The binder, a nanobody, covers a short helix and its flanking loops near the N-terminus of the target sequence, which comes from a Sulfurimonas sp. chitinase and may be one domain of it.

Target: MKKVNRATLIEMIKNNVDITDVDTSGITDMSELFEGCMTFNQNISGWDVSNVENMYEMFYECEEFNQDISKWDVSNVKDMSYMLSECVLFSQDISKWDVSSVEDMDDIFRGCEIVEENKPKFNK

Starting nanobody: EVQLQASGGGLVQAGGSLRLSCAASRSINIDNLMGWYRQAPGKQRELVASIIGYDFTMYPDSVKGRFAISRDNAENTVYLQMNSLKPEDTAVYYCNTLSAQGNNFWGQGTQVTVSS

Modelled complex:
Amino acid sequence: MKKVNRATLIEMIKNNVDITDVDTSGITDMSELFEGCMTFNQNISGWDVSNVENMYEMFYECEEFNQDISKWDVSNVKDMSYMLSECVLFSQDISKWDVSSVEDMDDIFRGCEIVEENKPKFNK
Amino acid sequence: EVQLQASGGGLVQAGGSLRLSCAASRSINIDNLMGWYRQAPGKQRELVASIIGYDFTMYPDSVKGRFAISRDNAENTVYLQMNSLKPEDTAVYYCNTLSAQGNNFWGQGTQVTVSS
């Protein structure tokens, strides 16, 4: 796997190339990464997001996205606001995510099919 | 500041091959993304090949198996080998590099025309 930074990853996404096998471990900011990518549904379950702190609007309006991201280590994420907003098909079980570091959680699941038992438990 | 110069375009028959060159005015960091794009009249510019380092290459399905990007750092040059050319490959071809800060640097284009 080739290690990529945020700028390179954004360009790869714009060009709709295969991003399933890139090494994301060096990225701390994934805000808006797929914002408005309405047909995006590549299998990114293998991404290392353990150093990510910002997921603000990461999948905003990814209307077809429904990949199994339940194994992601999100324990360092501080901002999840709108992360899955308008992901109308998203229904994966992410109830076991460690969201203890999240400080901003506005409207994460607005417009999603995800049921309450599949949502992580936030402290507020 | 880096300047890029693309060359090697021309007129070729369908099924033929061309090799494009993109010479940089100075050394480019090996970890920076470099790419080839094309734009046909009335169409949006599209990626046809990109490379990080010497061997991490990426291609869209439309050219996969026919085009190959490569890099010679000693000459500050990136190449695009285009094989099995089709009339739909006719376009102006541009090379590009992306800095770690996200700044794009574009070369001047070179025309490739594939006749039937």
């Amino acid at each position: 796997m080739k290690k990529v930074n945020r700028a390179t990853l954004i360009e790869m996404i714009k060009n709709n190339v295969d991003i399933t096998d890139v090494d994301t471990s060096g990225i701390t900011d994934m805000s808006e990464l797929f914002e408005g990518c309405m047909t995006f549904n590549q299998n990114i379950s293998g991404w290392d997001v353990s150093n990510v702190e910002n997921m603000y609007e990461m999948f905003y309006e990814c209307e077809e996205f429904n990949q199994d991201i339940s194994k992601w280590d999100v324990s360092n994420v501080k901002d999840m606001s709108y992360m899955l907003s308008e992901c109308v098909l998203f229904s994966q079980d992410i109830s076991k995510w460690d969201v203890s570091s999240v400080e901003d959680m506005d409207d994460i699941f607005r417009g999603c099919e995800i049921v309450e038992e599949n949502k992580p438990k936030f402290n507020k | 500041e880096v300047q890029l110069q693309a060359s090697g375009g021309g007129l070729v028959q369908a099924g033929g091959s061309l090799r494009l060159s993109c010479a940089a005015s100075r050394s480019i960091n090996i970890d920076n993304l470099m790419g080839w794009y094309r734009q046909a009249p009335g169409k949006q510019r599209e990626l046809v090949a990109s490379i990080i380092g010497y061997d991490f290459t990426m291609y869209p399905d439309s050219v996969k198996g026919r085009f190959a990007i490569s890099r010679d750092n000693a000459e500050n040059t990136v190449y695009l080998q285009m094989n099995s050319l089709k009339p739909e490959d006719t376009a102006v071809y541009y090379c590009n590099t992306l800095s770690a800060q996200g700044n794009n640097f574009w070369g001047q284009g070179t025309q490739v025309t594939v006749s039937s």

Numbering is sequential along each chain, not by an antibody scheme. At the start, binder L33 and L98 lie against the helix, while framework Y37 hydrogen-bonds to target E11 and N15 and framework L47 rests on target N15. The binder's CDR2 reaches target K2, M12, V17 and V22, and binder D31 forms a salt bridge with target K2.

All structures and binding outcomes here are computer predictions, not measurements. Each round makes one substitution in the binder, working from the running best, and only improvements are kept.

## Round 1: N104R

N104, in CDR3, has no steady target contact. Would the N104R variant be expected to bind less well than the starting design?

Prediction: Yes, less well. The variant cannot be placed confidently on the target, and the contacts do not explain why.

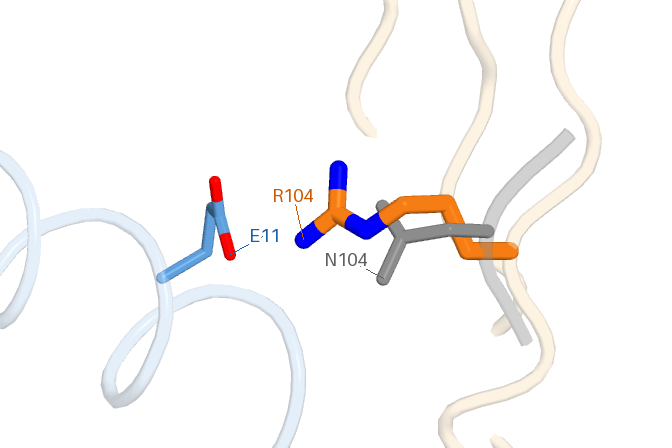
N104R near target E11, with the old side chain gray, the new one orange and target residues blue. These views use one predicted model apiece and draw its polar contacts as dashes; the discussion ignores those that don't recur across predictions.

## Round 2: L33S

L33, in CDR1, lies against target T8 and E11. Is the modelled effect of L33S on affinity enhancing, neutral or detrimental?

Prediction: Detrimental. No reliable binding arrangement emerges. Small, polar serine probably cannot reproduce leucine's fit against the nonpolar parts of those side chains.

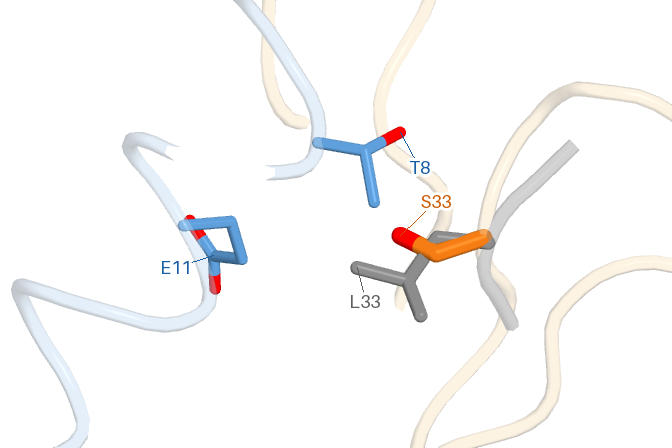
L33S beside target T8 and E11.

## Round 3: F56L

F56, in CDR2, rests on target K2 and V22. Does F56L hurt or help predicted binding?

Prediction: It hurts. The binder's placement becomes uncertain. Leucine remains hydrophobic, so the ring's breadth may be what matters.

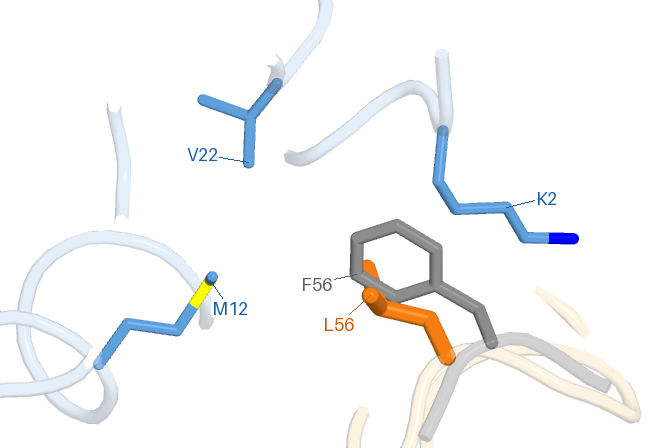
F56L with target K2, M12 and V22.

## Round 4: A100H

A100, in CDR3, only grazes target N5 and A7. Is modelled complex formation favoured or disfavoured by A100H?

Prediction: Neither. Histidine brushes the same residues just as lightly, so its extra bulk apparently goes unused.

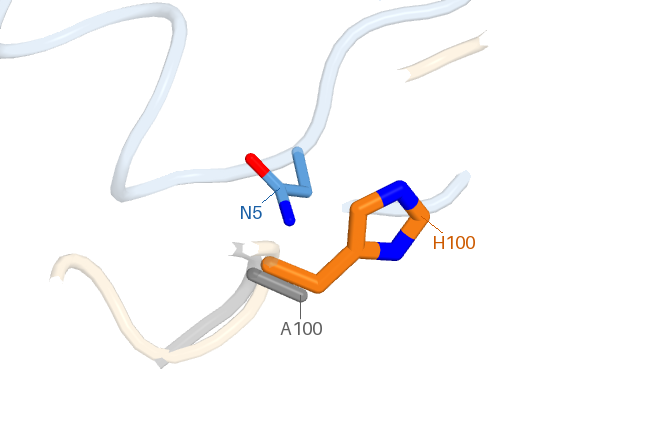
A100H beside target N5.

## Round 5: L98I

L98, in CDR3, sits against target E11. What does L98I do to predicted affinity?

Prediction: It reduces it. The complex is no longer modelled with confidence. Isoleucine branches nearer the backbone, which may spoil the fit against the helix.

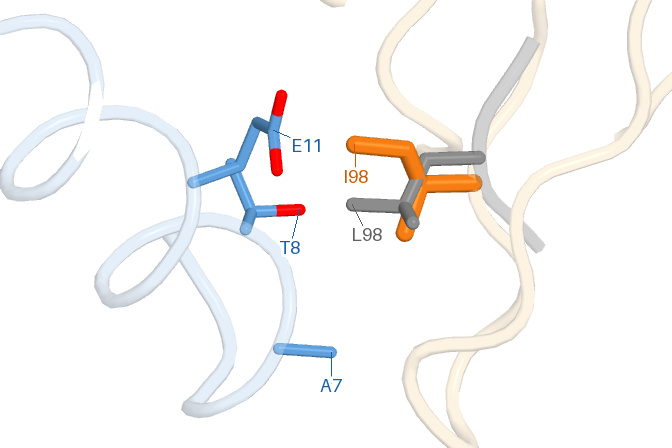
L98I with target A7, T8 and E11.

## Round 6: L33H

Binder L33 contacts target T8 and E11. Would the L33H variant be expected to bind less well than the running best?

Prediction: Yes, less well. Histidine's contacts cannot be assigned reliably, but a flat, polar ring is probably a poor match for leucine's site.

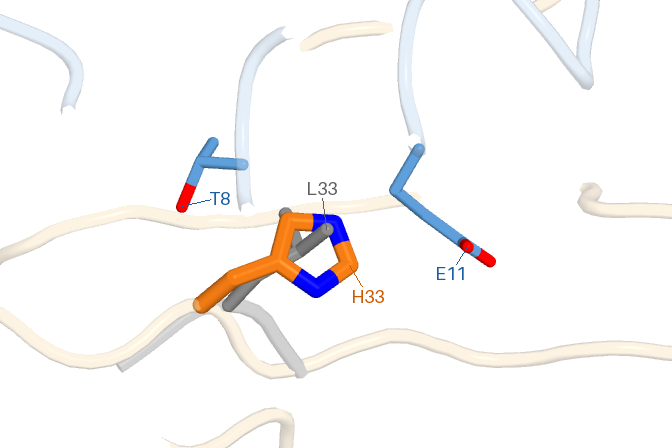
L33H beside target T8 and E11.

## Round 7: I52L

I52, in CDR2, leans on target K2. Is I52L enhancing, neutral or detrimental for computed affinity?

Prediction: Enhancing, and I52L joins the running best. Leucine still meets target K2, while binder D31 loses its salt bridge to that residue. Leucine's shape may suit the lysine's hydrocarbon stem better, though the contacts alone do not explain the gain.

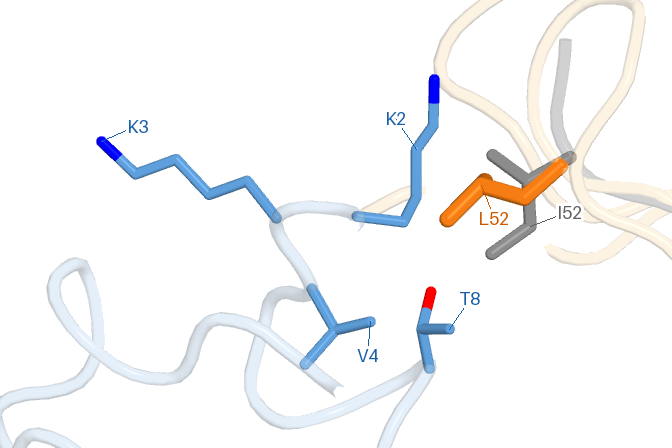
I52L with target K2, K3, V4 and T8.

## Round 8: I28V

I28, in CDR1, makes no lasting contact with the target. Does I28V hurt or help predicted binding?

Prediction: Neither. Valine makes none either, so the trimming probably leaves the interface undisturbed.

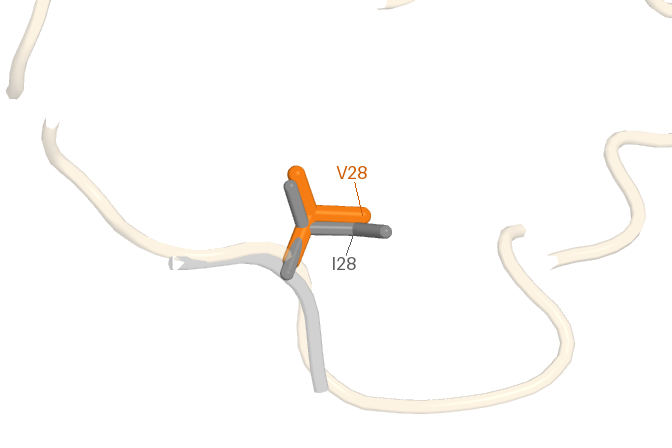
I28V, with no target residue close enough to draw.

## Round 9: A100P

Binder A100 lightly brushes target N5 and A7. Does A100P favour or disfavour the modelled complex?

Prediction: It favours it, and A100P is kept alongside I52L. Proline settles against target N5, and binder F56 gains contact with target M12. The proline ring may both supply a packing surface and stiffen CDR3 in a useful shape.

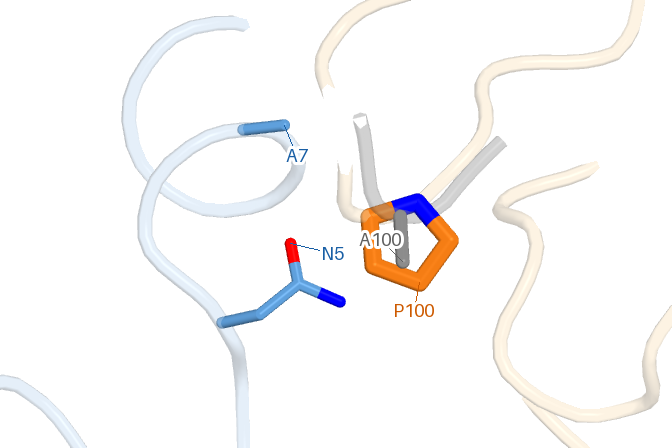
A100P beside target N5 and A7.

## Round 10: M58E

M58, in CDR2, rests on target M12 in the running best. What does M58E do to predicted affinity?

Prediction: It reduces it sharply. No dependable placement is found. A charged carboxylate is probably costly to bury against the target's nonpolar methionine.

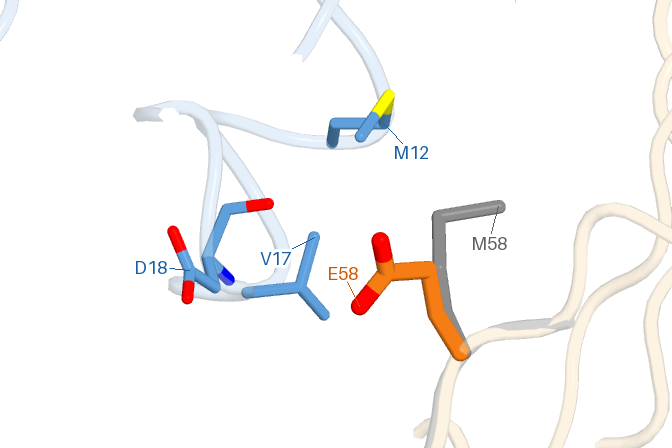
M58E laid onto the earlier design's pose, with target M12, V17 and D18.

## Round 11: I30D

I30, in CDR1, has no stable target contact. Would the I30D variant be expected to bind less well than the running best?

Prediction: No, about as well. Aspartate also stays off the target, which may be why its charge is tolerated. Binder D31 gains a backbone hydrogen bond to target N5, without evident benefit.

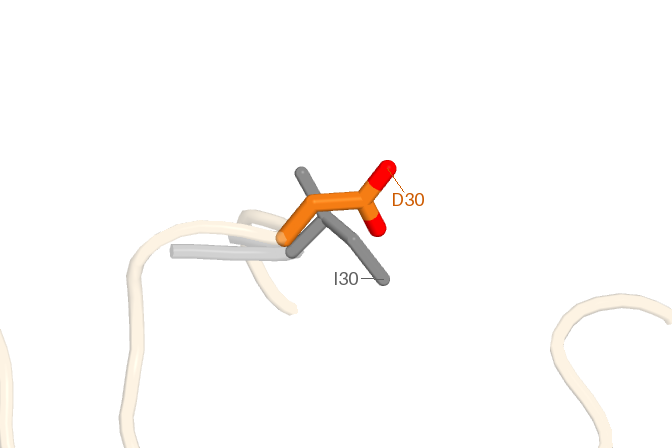
I30D, with no target residue near enough to show.

## Round 12: M58I

Binder M58 lies against target M12. Is the computed effect of M58I on affinity enhancing, neutral or detrimental?

Prediction: Neutral. Isoleucine contacts target M12 and V17. Binder D31 gains a backbone hydrogen bond to target N5, while binder Y37 loses its bond to target N15. Another hydrophobic side chain seems to serve equally well here.

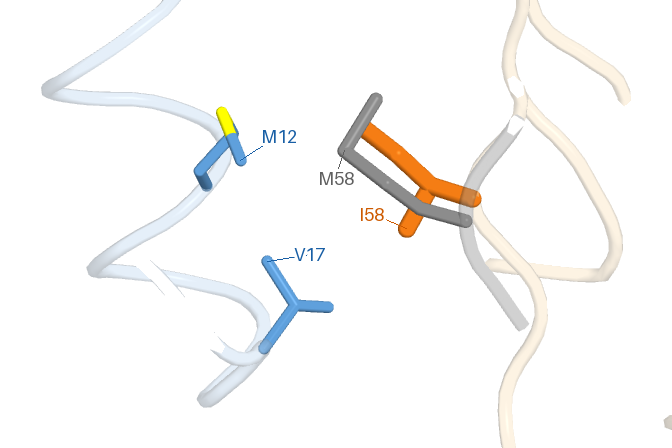
M58I beside target M12 and V17.

## Round 13: L33V

Binder L33 covers target T8 and E11. Does L33V hurt or help predicted binding?

Prediction: It hurts badly. The variant's position on the target is unresolved. Valine is shorter and branches beside the backbone, suggesting that hydrophobicity without leucine's shape is not enough.

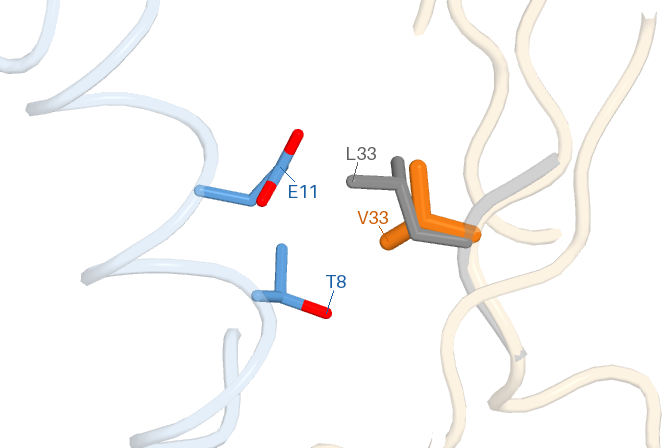
L33V laid onto the earlier design's pose, with target T8 and E11.

## Round 14: L98M

Binder L98 now touches target A7 as well as E11. Is modelled complex formation favoured or disfavoured by L98M?

Prediction: Disfavoured. Methionine reaches the same residues, so the contacts give no explanation. Together with L98I, this suggests a preference for leucine's particular shape.

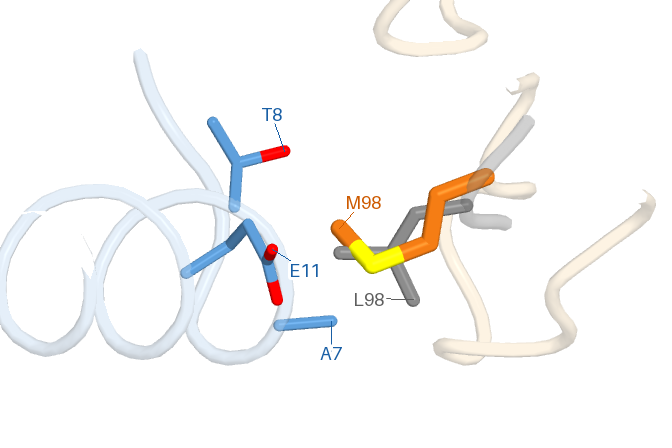
L98M with target A7, T8 and E11.

## Round 15: D55Y

D55, in CDR2, does not consistently touch the target. What does D55Y do to predicted affinity?

Prediction: It lowers it. Tyrosine finds no steady partner on the target either, leaving the loss unexplained.

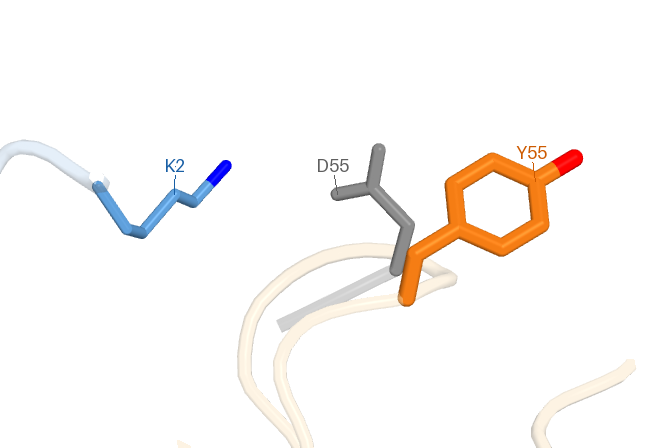
D55Y near target K2.

## Round 16: L33I

Binder L33 rests on target T8 and E11. Would the L33I variant be expected to bind less well than the running best?

Prediction: Yes, far less well. No trustworthy arrangement of the complex results. Isoleucine matches leucine in size and is similarly nonpolar, so the position of its branch is the likely problem.

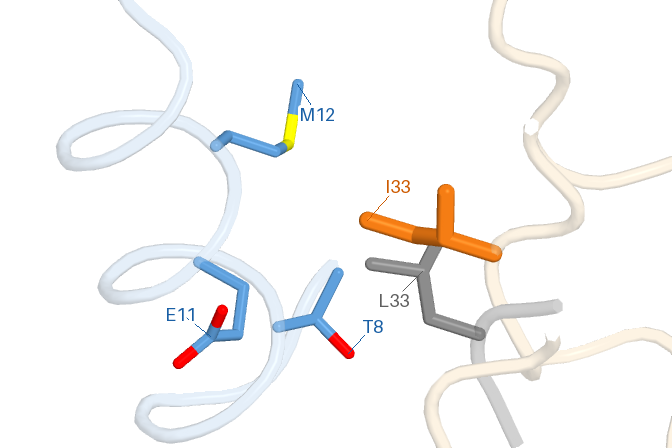
L33I with target T8, E11 and M12.

## Round 17: G102A

G102, in CDR3, just grazes target A7. Is G102A enhancing, neutral or detrimental for modelled affinity?

Prediction: Enhancing, and G102A is carried forward. Alanine's contact with target A7 remains marginal and does not account for the gain. Replacing flexible glycine may steady the loop.

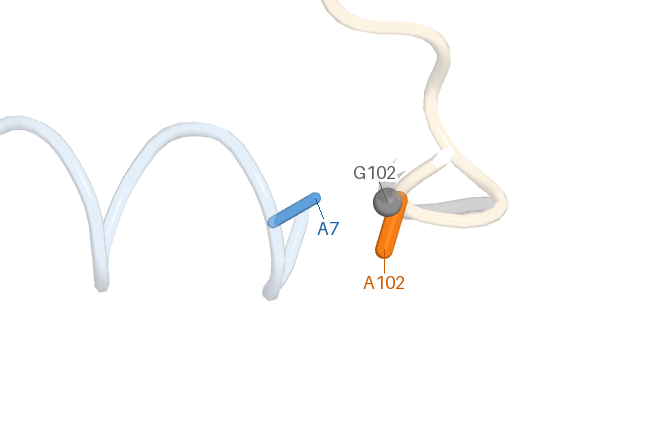
G102A beside target A7.

## Round 18: M58I

With G102A in place, binder M58 still meets target M12. Does M58I hurt or help predicted binding in this setting?

Prediction: Neither. Isoleucine again contacts target M12 and V17, and binder L52 picks up target V4. Added contacts need not mean tighter predicted binding.

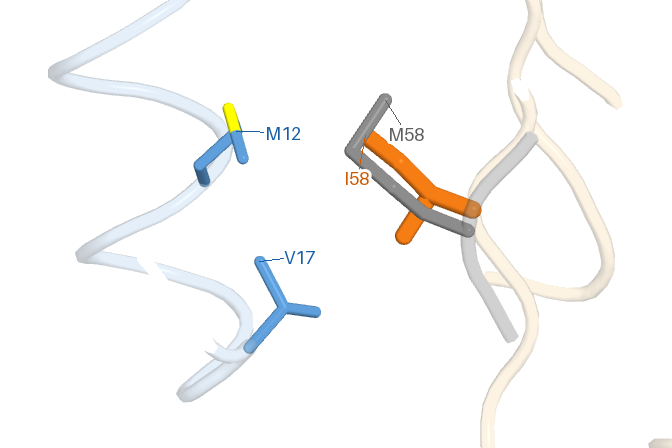
M58I with target M12 and V17.

## Round 19: Q101E

Q101, in CDR3, has no persistent target contact. Does Q101E favour or disfavour the modelled complex?

Prediction: Neither. Glutamate also stays clear of the target, probably leaving its charge in solvent.

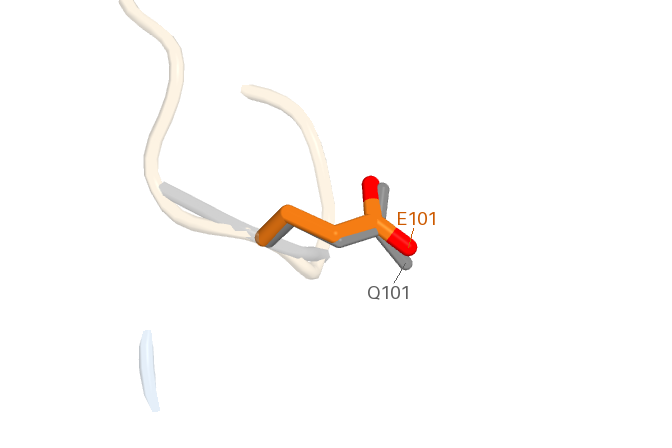
Q101E, with no target residue within drawing distance.

## The overall best

The best design carries I52L+A100P+G102A. It is predicted to bind far better than the starting nanobody, with moderate confidence in the modelled interface.

Final nanobody: EVQLQASGGGLVQAGGSLRLSCAASRSINIDNLMGWYRQAPGKQRELVASILGYDFTMYPDSVKGRFAISRDNAENTVYLQMNSLKPEDTAVYYCNTLSPQANNFWGQGTQVTVSS

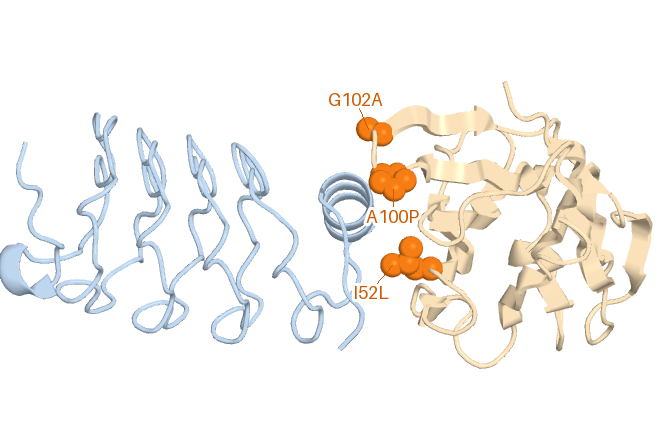
The whole final complex, with the target pale blue, the binder pale orange and the I52L+A100P+G102A side chains as orange spheres.

## What this target wants

The predictions favour closely fitted nonpolar side chains against the target helix: leucine at binder position 33 over target T8 and E11, and leucine at binder position 98 over target A7 and E11. Framework Y37 hydrogen-bonds to target E11 and framework L47 rests on target N15, though neither is varied in these rounds.

In the binder's CDR2, they favour leucine at 52 against target K2, phenylalanine at 56 against target K2 and M12, and a hydrophobic residue, methionine or isoleucine, at 58 against target M12. In CDR3, they favour proline at 100 against target N5 and alanine at 102, both of which may restrain the loop.

The predictions argue most strongly against valine or isoleucine at binder position 33 and glutamate at 58. They also disfavour serine or histidine at 33, isoleucine or methionine at 98, and leucine at 56. Binder positions 28, 30 and 101 tolerate the substitutions tried, but D55Y and N104R both weaken predicted binding, so a residue without steady target contact is not necessarily free to change.